# Fitting a nanobody to a sugar-transport subunit

How does one binder cover exposed hydrocarbon while also satisfying a charged side chain and polar backbone groups? That is the problem at this site on the lactose/cellobiose-specific IIB subunit of a phosphotransferase system from Erysipelotrichaceae. Every structure and binding outcome here is computed, with nothing measured.

Target sequence: MKALIICQFAITSKNMITKVIQYAREHGNDISVECASVSEIAELPFENYQAVLLAPQVRNYLKNVTEKCAPLHIPVNSIDVVAYGLQDPEKVLNQIKKMLNHPL

Starting nanobody: QVQLQESGGGLVQAGGSLRLSCAASGRINSNYLMGWFRQAPGTEREFVAAIWGLDDSTYYADSVKGRFTISIDKAKNTVYLQMNSLKPEDTAVYYCAAFNLDPDKPLYKYWGQGTQVTVSS

Here is the predicted structure of the unmutated complex.
């Protein structure tokens, strides 16, 4: 399973993404996470992902990304701002897993 | 660098009210998520409430919704937690927190030293 996190700059969420990947591996979850910038939205291959999340700072793009992903049946949401601020890999992973269990 | 100082904790009877204050030193801007966490003995620190300076959006744990209200006085650099209808389960050390969500900067987390709230039955 592959998730995409969209953030202001391609590296903005890198430390959180590293923590989520490590936490998932330690708990037997087969989930990979990639990062992209809002500047790449028009060219992103959304069909390669099973869930798309926006960092809280770019949640104003939620409508745009949802419109692109809806025909592909890919769920889109913003990362919970408190989980993001805490950089809590368990809470972020649980959000991703919830999205994967309730696809559009 | 941000330093946070809580005040307003104390002992209160169930059904009562308290107002916590968190004064921030240093420069706080709209990129900060400010909030409150609490920890009872033998438990993990849990989220209570937060307010984001960017758009004044507020966030509450389900256990406190409708009873607690977070607010900010930007001129005083102070965040408040109004706690109404207090229950013994609300007994904890309450910590103020500030998270810098500026995408141009490393995410820094700042914590206060905590203030004790005790709700007696």
């Amino acid at each position: 399973m592959k998730a995409l996190i969209i953030c202001q700059f391609a590296i903005t969420s890198k430390n959180m993404i590293t923590k989520v990947i490590q936490y998932a591996r330690e708990h037997g979850n087969d989930i990979s996470v990639e990062c992209a910038s809002v500047s790449e939205i028009a060219e992103l291959p959304f069909e390669n992902y099973q869930a798309v999340l926006l960092a809280p700072q770019v949640r104003n793009y939620l409508k745009n990304v949802t419109e692109k992903c809806a025909p592909l049946h890919i769920p889109v949401n913003s990362i919970d701002v408190v989980a993001y601020g805490l950089q809590d890999p368990e809470k972020v992973l649980n959000q991703i897993k919830k999205m994967l269990n309730h696809p559009l | 660098q941000v330093q946070l100082q809580e005040s307003g904790g104390g002992l209160v009877q169930a059904g009562g009210s308290l107002r916590l204050s968190c004064a921030a030193s240093g420069r706080i801007n709209s990129n900060y998520l400010m909030g409150w966490f609490r920890q009872a003995p033998g438990t993990e620190r849990e989220f209570v409430a937060a307010i984001w300076g960017l758009d004044d959006s507020t966030y509450y744990a389900d256990s406190v919704k409708g009873r607690f209200t977070i607010s900010i006085d930007k001129a005083k650099n102070t965040v408040y937690l109004q706690m109404n209808s207090l229950k013994p389960e609300d007994t904890a050390v309450y910590y103020c927190a500030a998270f810098n969500l500026d995408p141009d900067k490393p995410l820094y987390k700042y914590w206060g030293q905590g203030t004790q709230v005790t709700v007696s039955s």

Numbering runs sequentially along each chain, without an antibody scheme. All mutations are in the binder, and each design is built on and compared with the template, the best design so far.

## The three binding loops

Q: Is binding impaired by Asp55Glu + Phe99Tyr + Asp104Ile?

A: Yes, severely, the prediction says. Glu55 keeps the salt bridge to target Arg59, but binder Ser57 and Tyr59 lose their hydrogen bonds to it, perhaps because the longer acid displaces the arginine. Tyr99 gives up target Leu86, while Ile104 still meets target Phe9.

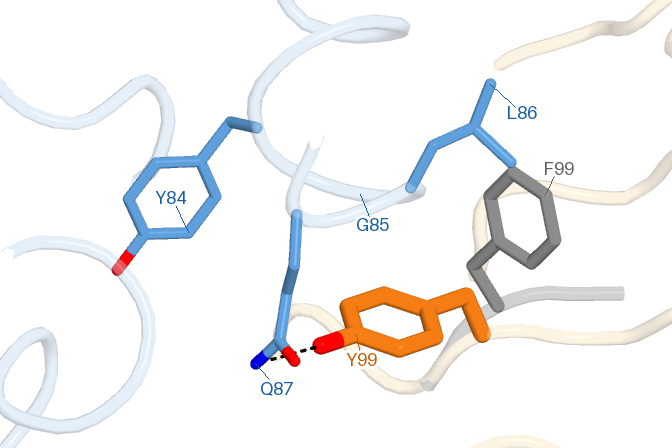
Phe99Tyr near target Gly85 and Leu86, with the old side chain gray, the new one orange and target residues blue. These views use one predicted model apiece and draw its polar contacts as dashes; some don't hold up in repeat predictions, and the text doesn't count them.

Q: Say we engineer in Tyr59Pro + Leu101Asp + Leu107Asp. Gain, loss or no real change?

A: A large predicted loss, with no reliable placement of the binder. In the template, both leucines lie against target Tyr84 and binder Tyr59 hydrogen-bonds to target Arg59. Charges plausibly suit that aromatic surface poorly, and proline cannot make tyrosine's bond.

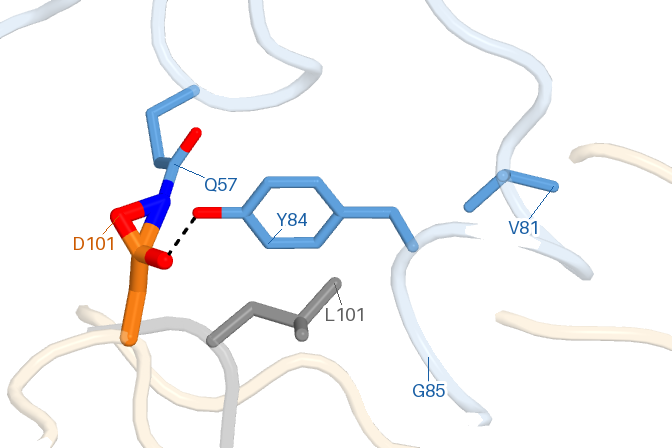
Leu101Asp near target Gln57 and Tyr84.

Q: What is the net effect of Asp104Arg + Leu107Val?

A: A net gain in predicted binding, and this becomes the template. Position 104 still rests on target Phe9, and 107 on target Tyr84, Gly85 and Gln87. Arginine can interact favorably with aromatic rings, but the unchanged contacts do not explain the gain.

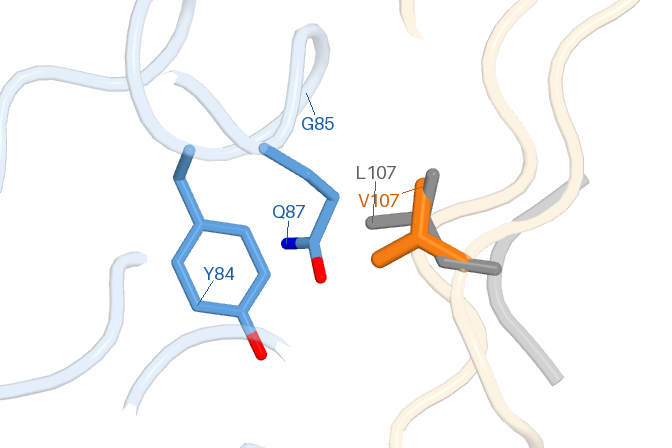
Leu107Val beside target Tyr84, Gly85 and Gln87.

## The target's Val81–Leu86 stretch

Q: Were the binder to carry Leu33Met + Phe99Leu, how would it fare?

A: Likely far worse than the template. Met33 retains target Val81, but the smaller Leu99 no longer reaches target Leu86, and binder Trp111 loses it too. Thinner cover over that leucine may contribute, though the two mutations are not separated.

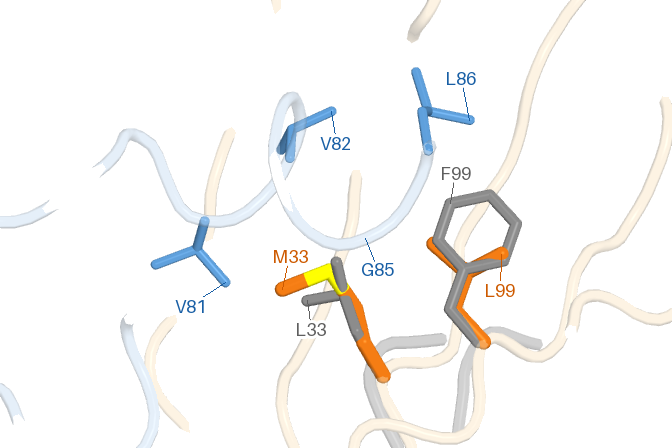
Leu33Met + Phe99Leu near target Val81, Gly85 and Leu86.

Q: Should Leu33Phe + Tyr59Val + Arg104Val count as a downgrade?

A: Yes, a steep one in the model. Phe33 adds target Val82 and Val104 adds target Ile11, but Val59 has no hydroxyl for target Arg59. Binder Val107 also leaves target Tyr84 and Gly85, so the new hydrophobic contacts apparently fail to repay the losses.

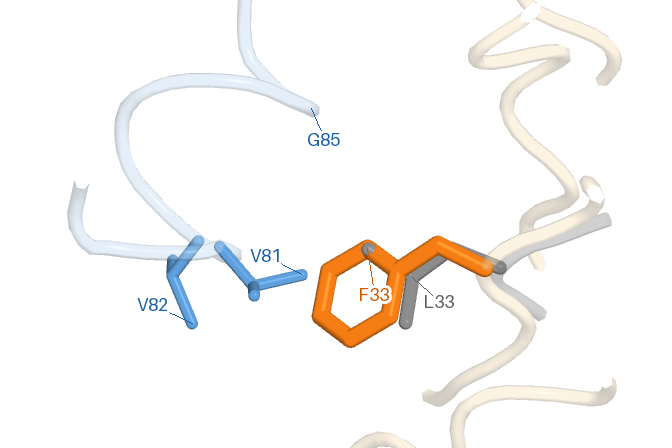
Leu33Phe beside target Val81 and Val82.

## Around target Gln57 and Arg59

Q: Does Trp52Tyr + Tyr108Lys + Lys109Gln impair binding?

A: Not at all: predicted binding improves, making this the new template. Tyr52 keeps target Pro56, Arg59 and Val81 while ceding target Gln57 to binder Leu54. Gln109 trades packing on target Leu86 for an added hydrogen bond to the target Gly85 backbone, a natural job for an amide. Position 108 has no steady contact before or after, and no single mutation can be credited.

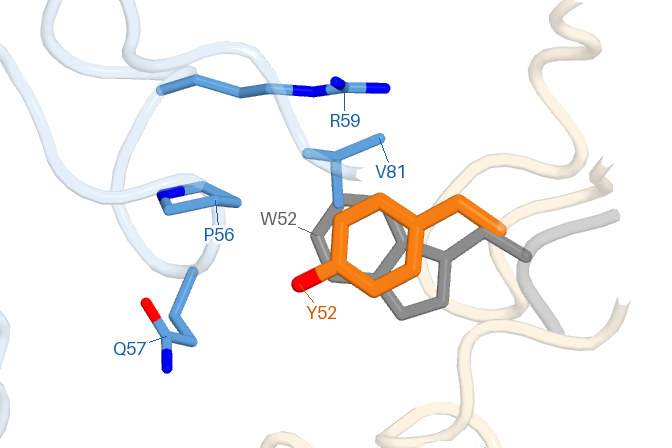
Trp52Tyr among target Pro56, Gln57, Arg59 and Val81.

Q: Suppose we introduce Ser57Met + Pro103Ser + Val107Ile. Gain, loss or neither?

A: A predicted loss. Met57 drops the hydrogen bond to target Arg59. Pro103 touches target Gln8, Phe9 and Gln57 and makes a backbone bond to target Thr12, whereas serine keeps only Gln8, perhaps because the loop loosens. Ile107 picks up that threonine, apparently without compensating.

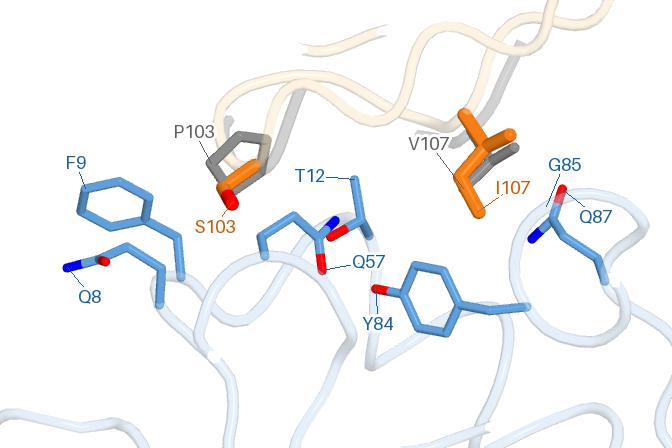
Pro103Ser + Val107Ile near target Gln8, Phe9, Thr12 and Tyr84.

Q: What does Tyr52Trp + Tyr59Glu + Arg104Glu do overall?

A: It brings a net loss in modelled binding. Trp52 takes target Gln57 back from binder Leu54, and Glu104 stays on target Phe9. An acid might seem a good partner for target Arg59, but Glu59 loses that bond and sits near target Asp80, where repulsion is likely.

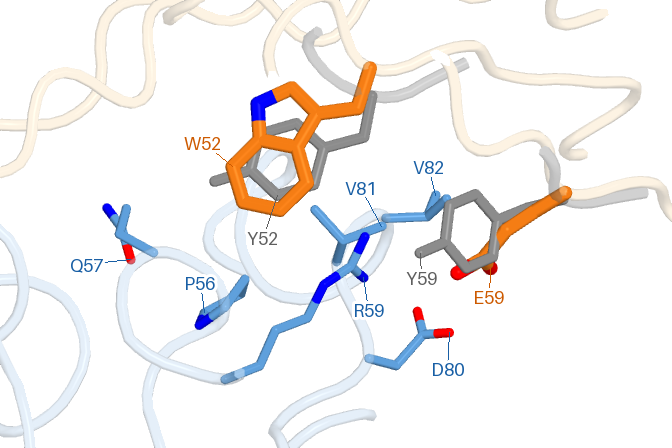
Tyr52Trp + Tyr59Glu near target Arg59, Asp80 and Val81.

Q: How would a binder with Asp55Leu + Ser57Pro + Val107Ile compare?

A: Likely worse than the template. Ile107 matches valine's contacts, so suspicion falls on target Arg59. It loses the salt bridge from binder position 55 and the hydrogen bonds from 57 and 59, leaving its charge poorly served.

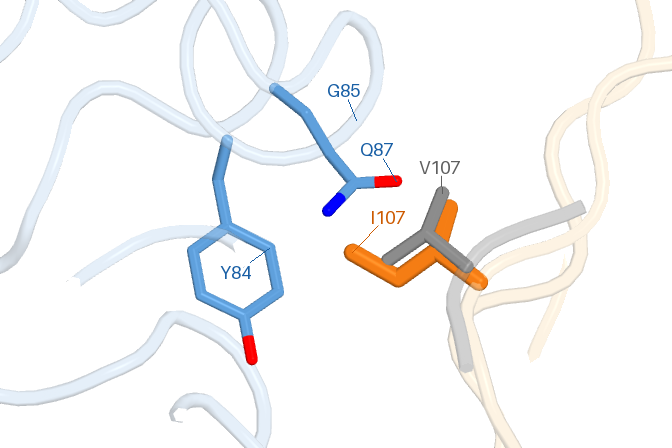
Val107Ile beside target Tyr84, Gly85 and Gln87.

Q: Is Asp55Glu + Tyr59Pro + Val107Gly a step down?

A: Yes, a big one by prediction. This time Glu55 holds no steady contact, and Pro59 only grazes target Val81 and Val82, so target Arg59 loses two partners. Gly107, lacking a side chain, leaves target Tyr84 and Gly85.

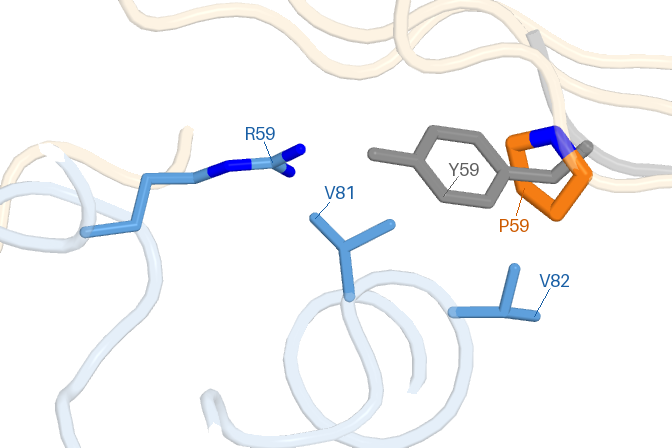
Tyr59Pro near target Arg59, Val81 and Val82.

## Binder position 99 and the second loop

Q: Is binding hurt by Ser57Lys + Phe99Trp + Arg104Phe?

A: Yes, badly, according to the model. Lys57 replaces a hydrogen bond to target Arg59 with a probably repulsive positive charge. Trp99 bonds to the target Gly85 backbone but loses target Leu86, while Phe104 keeps target Phe9.

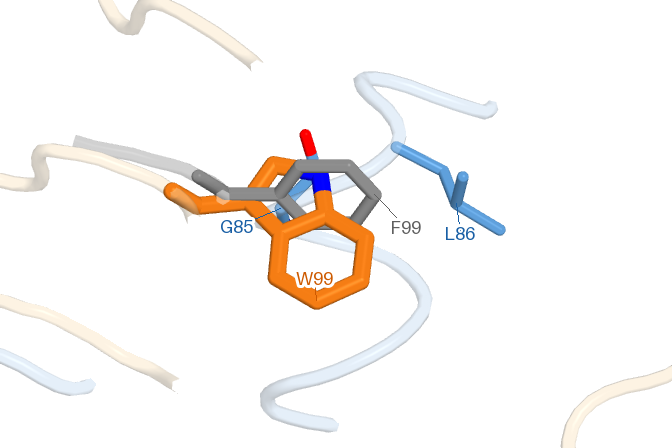
Phe99Trp beside target Gly85 and Leu86.

Q: Say we make Asn29Asp + Leu54Gly + Phe99Ile. Gain, loss or no real change?

A: A computed loss. Position 29 has no stable contact either way. Gly54 abandons target Gln57 and Ile99 falls short of target Leu86, suggesting that reduced packing is the cost.

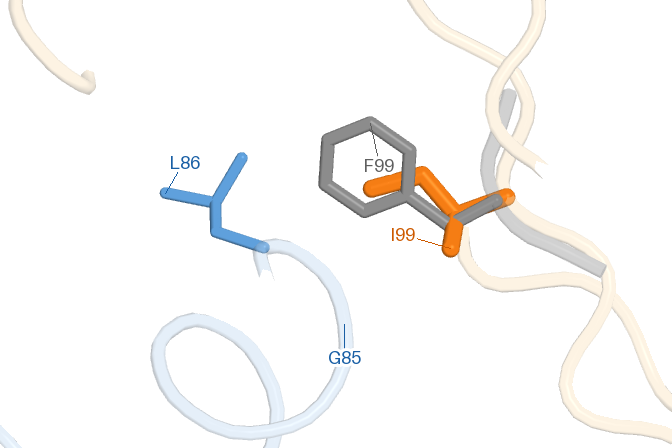
Phe99Ile beside target Gly85 and Leu86.

Q: What is the net result of Leu54Met + Phe99His?

A: A large drop in predicted binding. Met54 keeps target Gln57 and adds Arg59, His99 retains target Gly85 and Leu86, and only binder Leu33's contact with target Val82 disappears. The contacts hardly explain the drop, though a polar ring may suit this patch poorly.

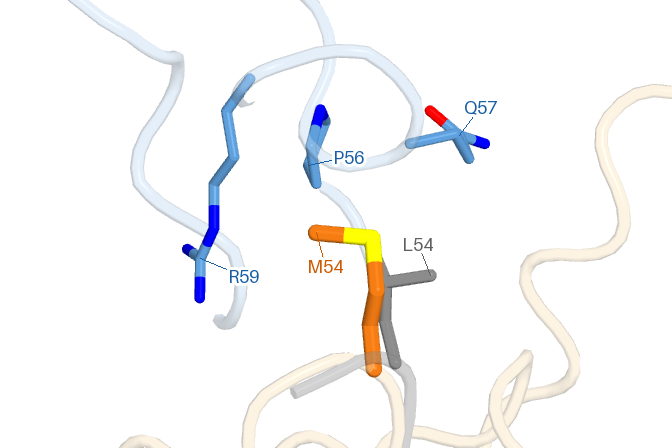
Leu54Met near target Pro56, Gln57 and Arg59.

## From target Pro56 across to Tyr84

Q: Were the binder to carry Ser57Asp + Leu101His, how would it do?

A: Likely far worse than the template. Yet Asp57 forms a salt bridge with target Arg59, and His101 keeps leucine's contacts while adding target Val81 and Gly85. The contacts leave this unexplained; stripping water from the new polar groups is one possible cost.

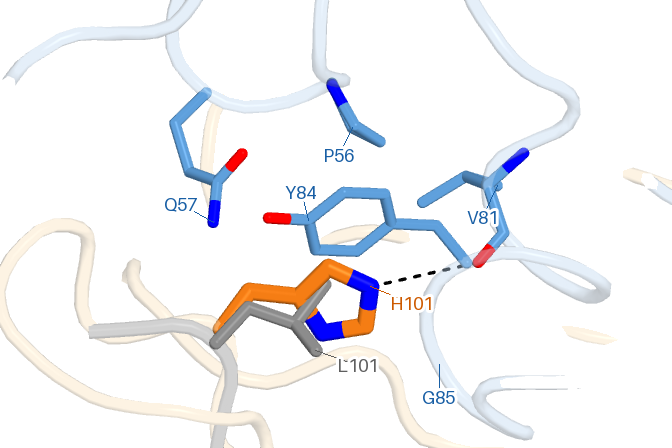
Leu101His among target Gln57, Val81, Tyr84 and Gly85.

Q: Should we call Ser57Gln + Leu101Met + Val107Tyr a downgrade?

A: Yes, a major predicted one. Gln57 in the binder only brushes target Arg59. Met101 adds target Pro56, while Tyr107 bonds to the target Gly85 backbone but leaves target Tyr84. Binder Pro103 loses target Thr12 and Gln57, suggesting that the bulkier residues shift the loop.

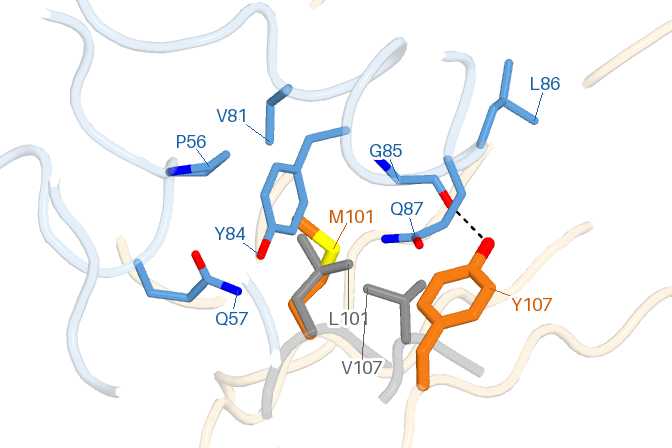
Leu101Met + Val107Tyr near target Pro56, Tyr84, Gly85 and Gln87.

Q: Is binding impaired by Asp55Trp + Phe99Leu?

A: No, it is predicted to be about preserved, and the template stays. Trp55 exchanges the salt bridge for packing on target Arg59 and Asn60, plus a hydrogen bond to the target Pro56 backbone. Leu99 again misses target Leu86. Either tryptophan offsets that loss or leucine costs little here.

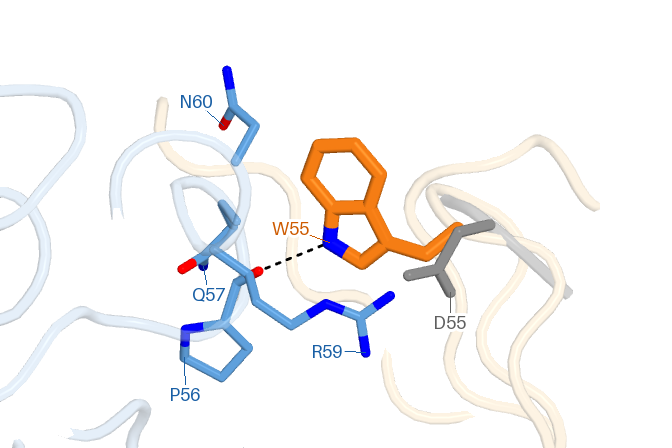
Asp55Trp near target Pro56, Arg59 and Asn60.

## What this target wants

The best design carries Trp52Tyr + Asp104Arg + Leu107Val + Tyr108Lys + Lys109Gln. It has a confidently modelled interface and is predicted to bind far better than the starting nanobody.

Final sequence: QVQLQESGGGLVQAGGSLRLSCAASGRINSNYLMGWFRQAPGTEREFVAAIYGLDDSTYYADSVKGRFTISIDKAKNTVYLQMNSLKPEDTAVYYCAAFNLDPRKPVKQYWGQGTQVTVSS

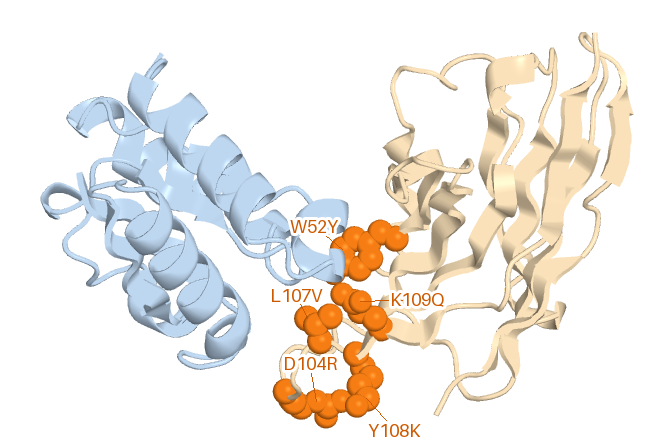
The final complex, with the target pale blue, the binder pale orange and side chains that differ from the start as orange spheres.

Since mutations come in groups, these preferences are inferences. Around target Arg59, the predictions favor binder Asp55 with the hydroxyls of Ser57 and Tyr59, although Trp55 may be an alternative. Binder Tyr52 and Leu54 supply the neighboring packing.

Along the target's Val81–Leu86 stretch, they favor hydrophobic cover from binder Leu33, Phe99, Leu101 and a compact Val107, backed by framework Phe37, Phe47 and Trp111. Binder Gln109 bonds to the backbone there, while Pro103 and Arg104 meet target Phe9.

The predictions argue against like charges near target Arg59 or Asp80, proline at binder 57 or 59, and polar replacements at 99 or 101. Extra contacts alone do not assure better predicted binding.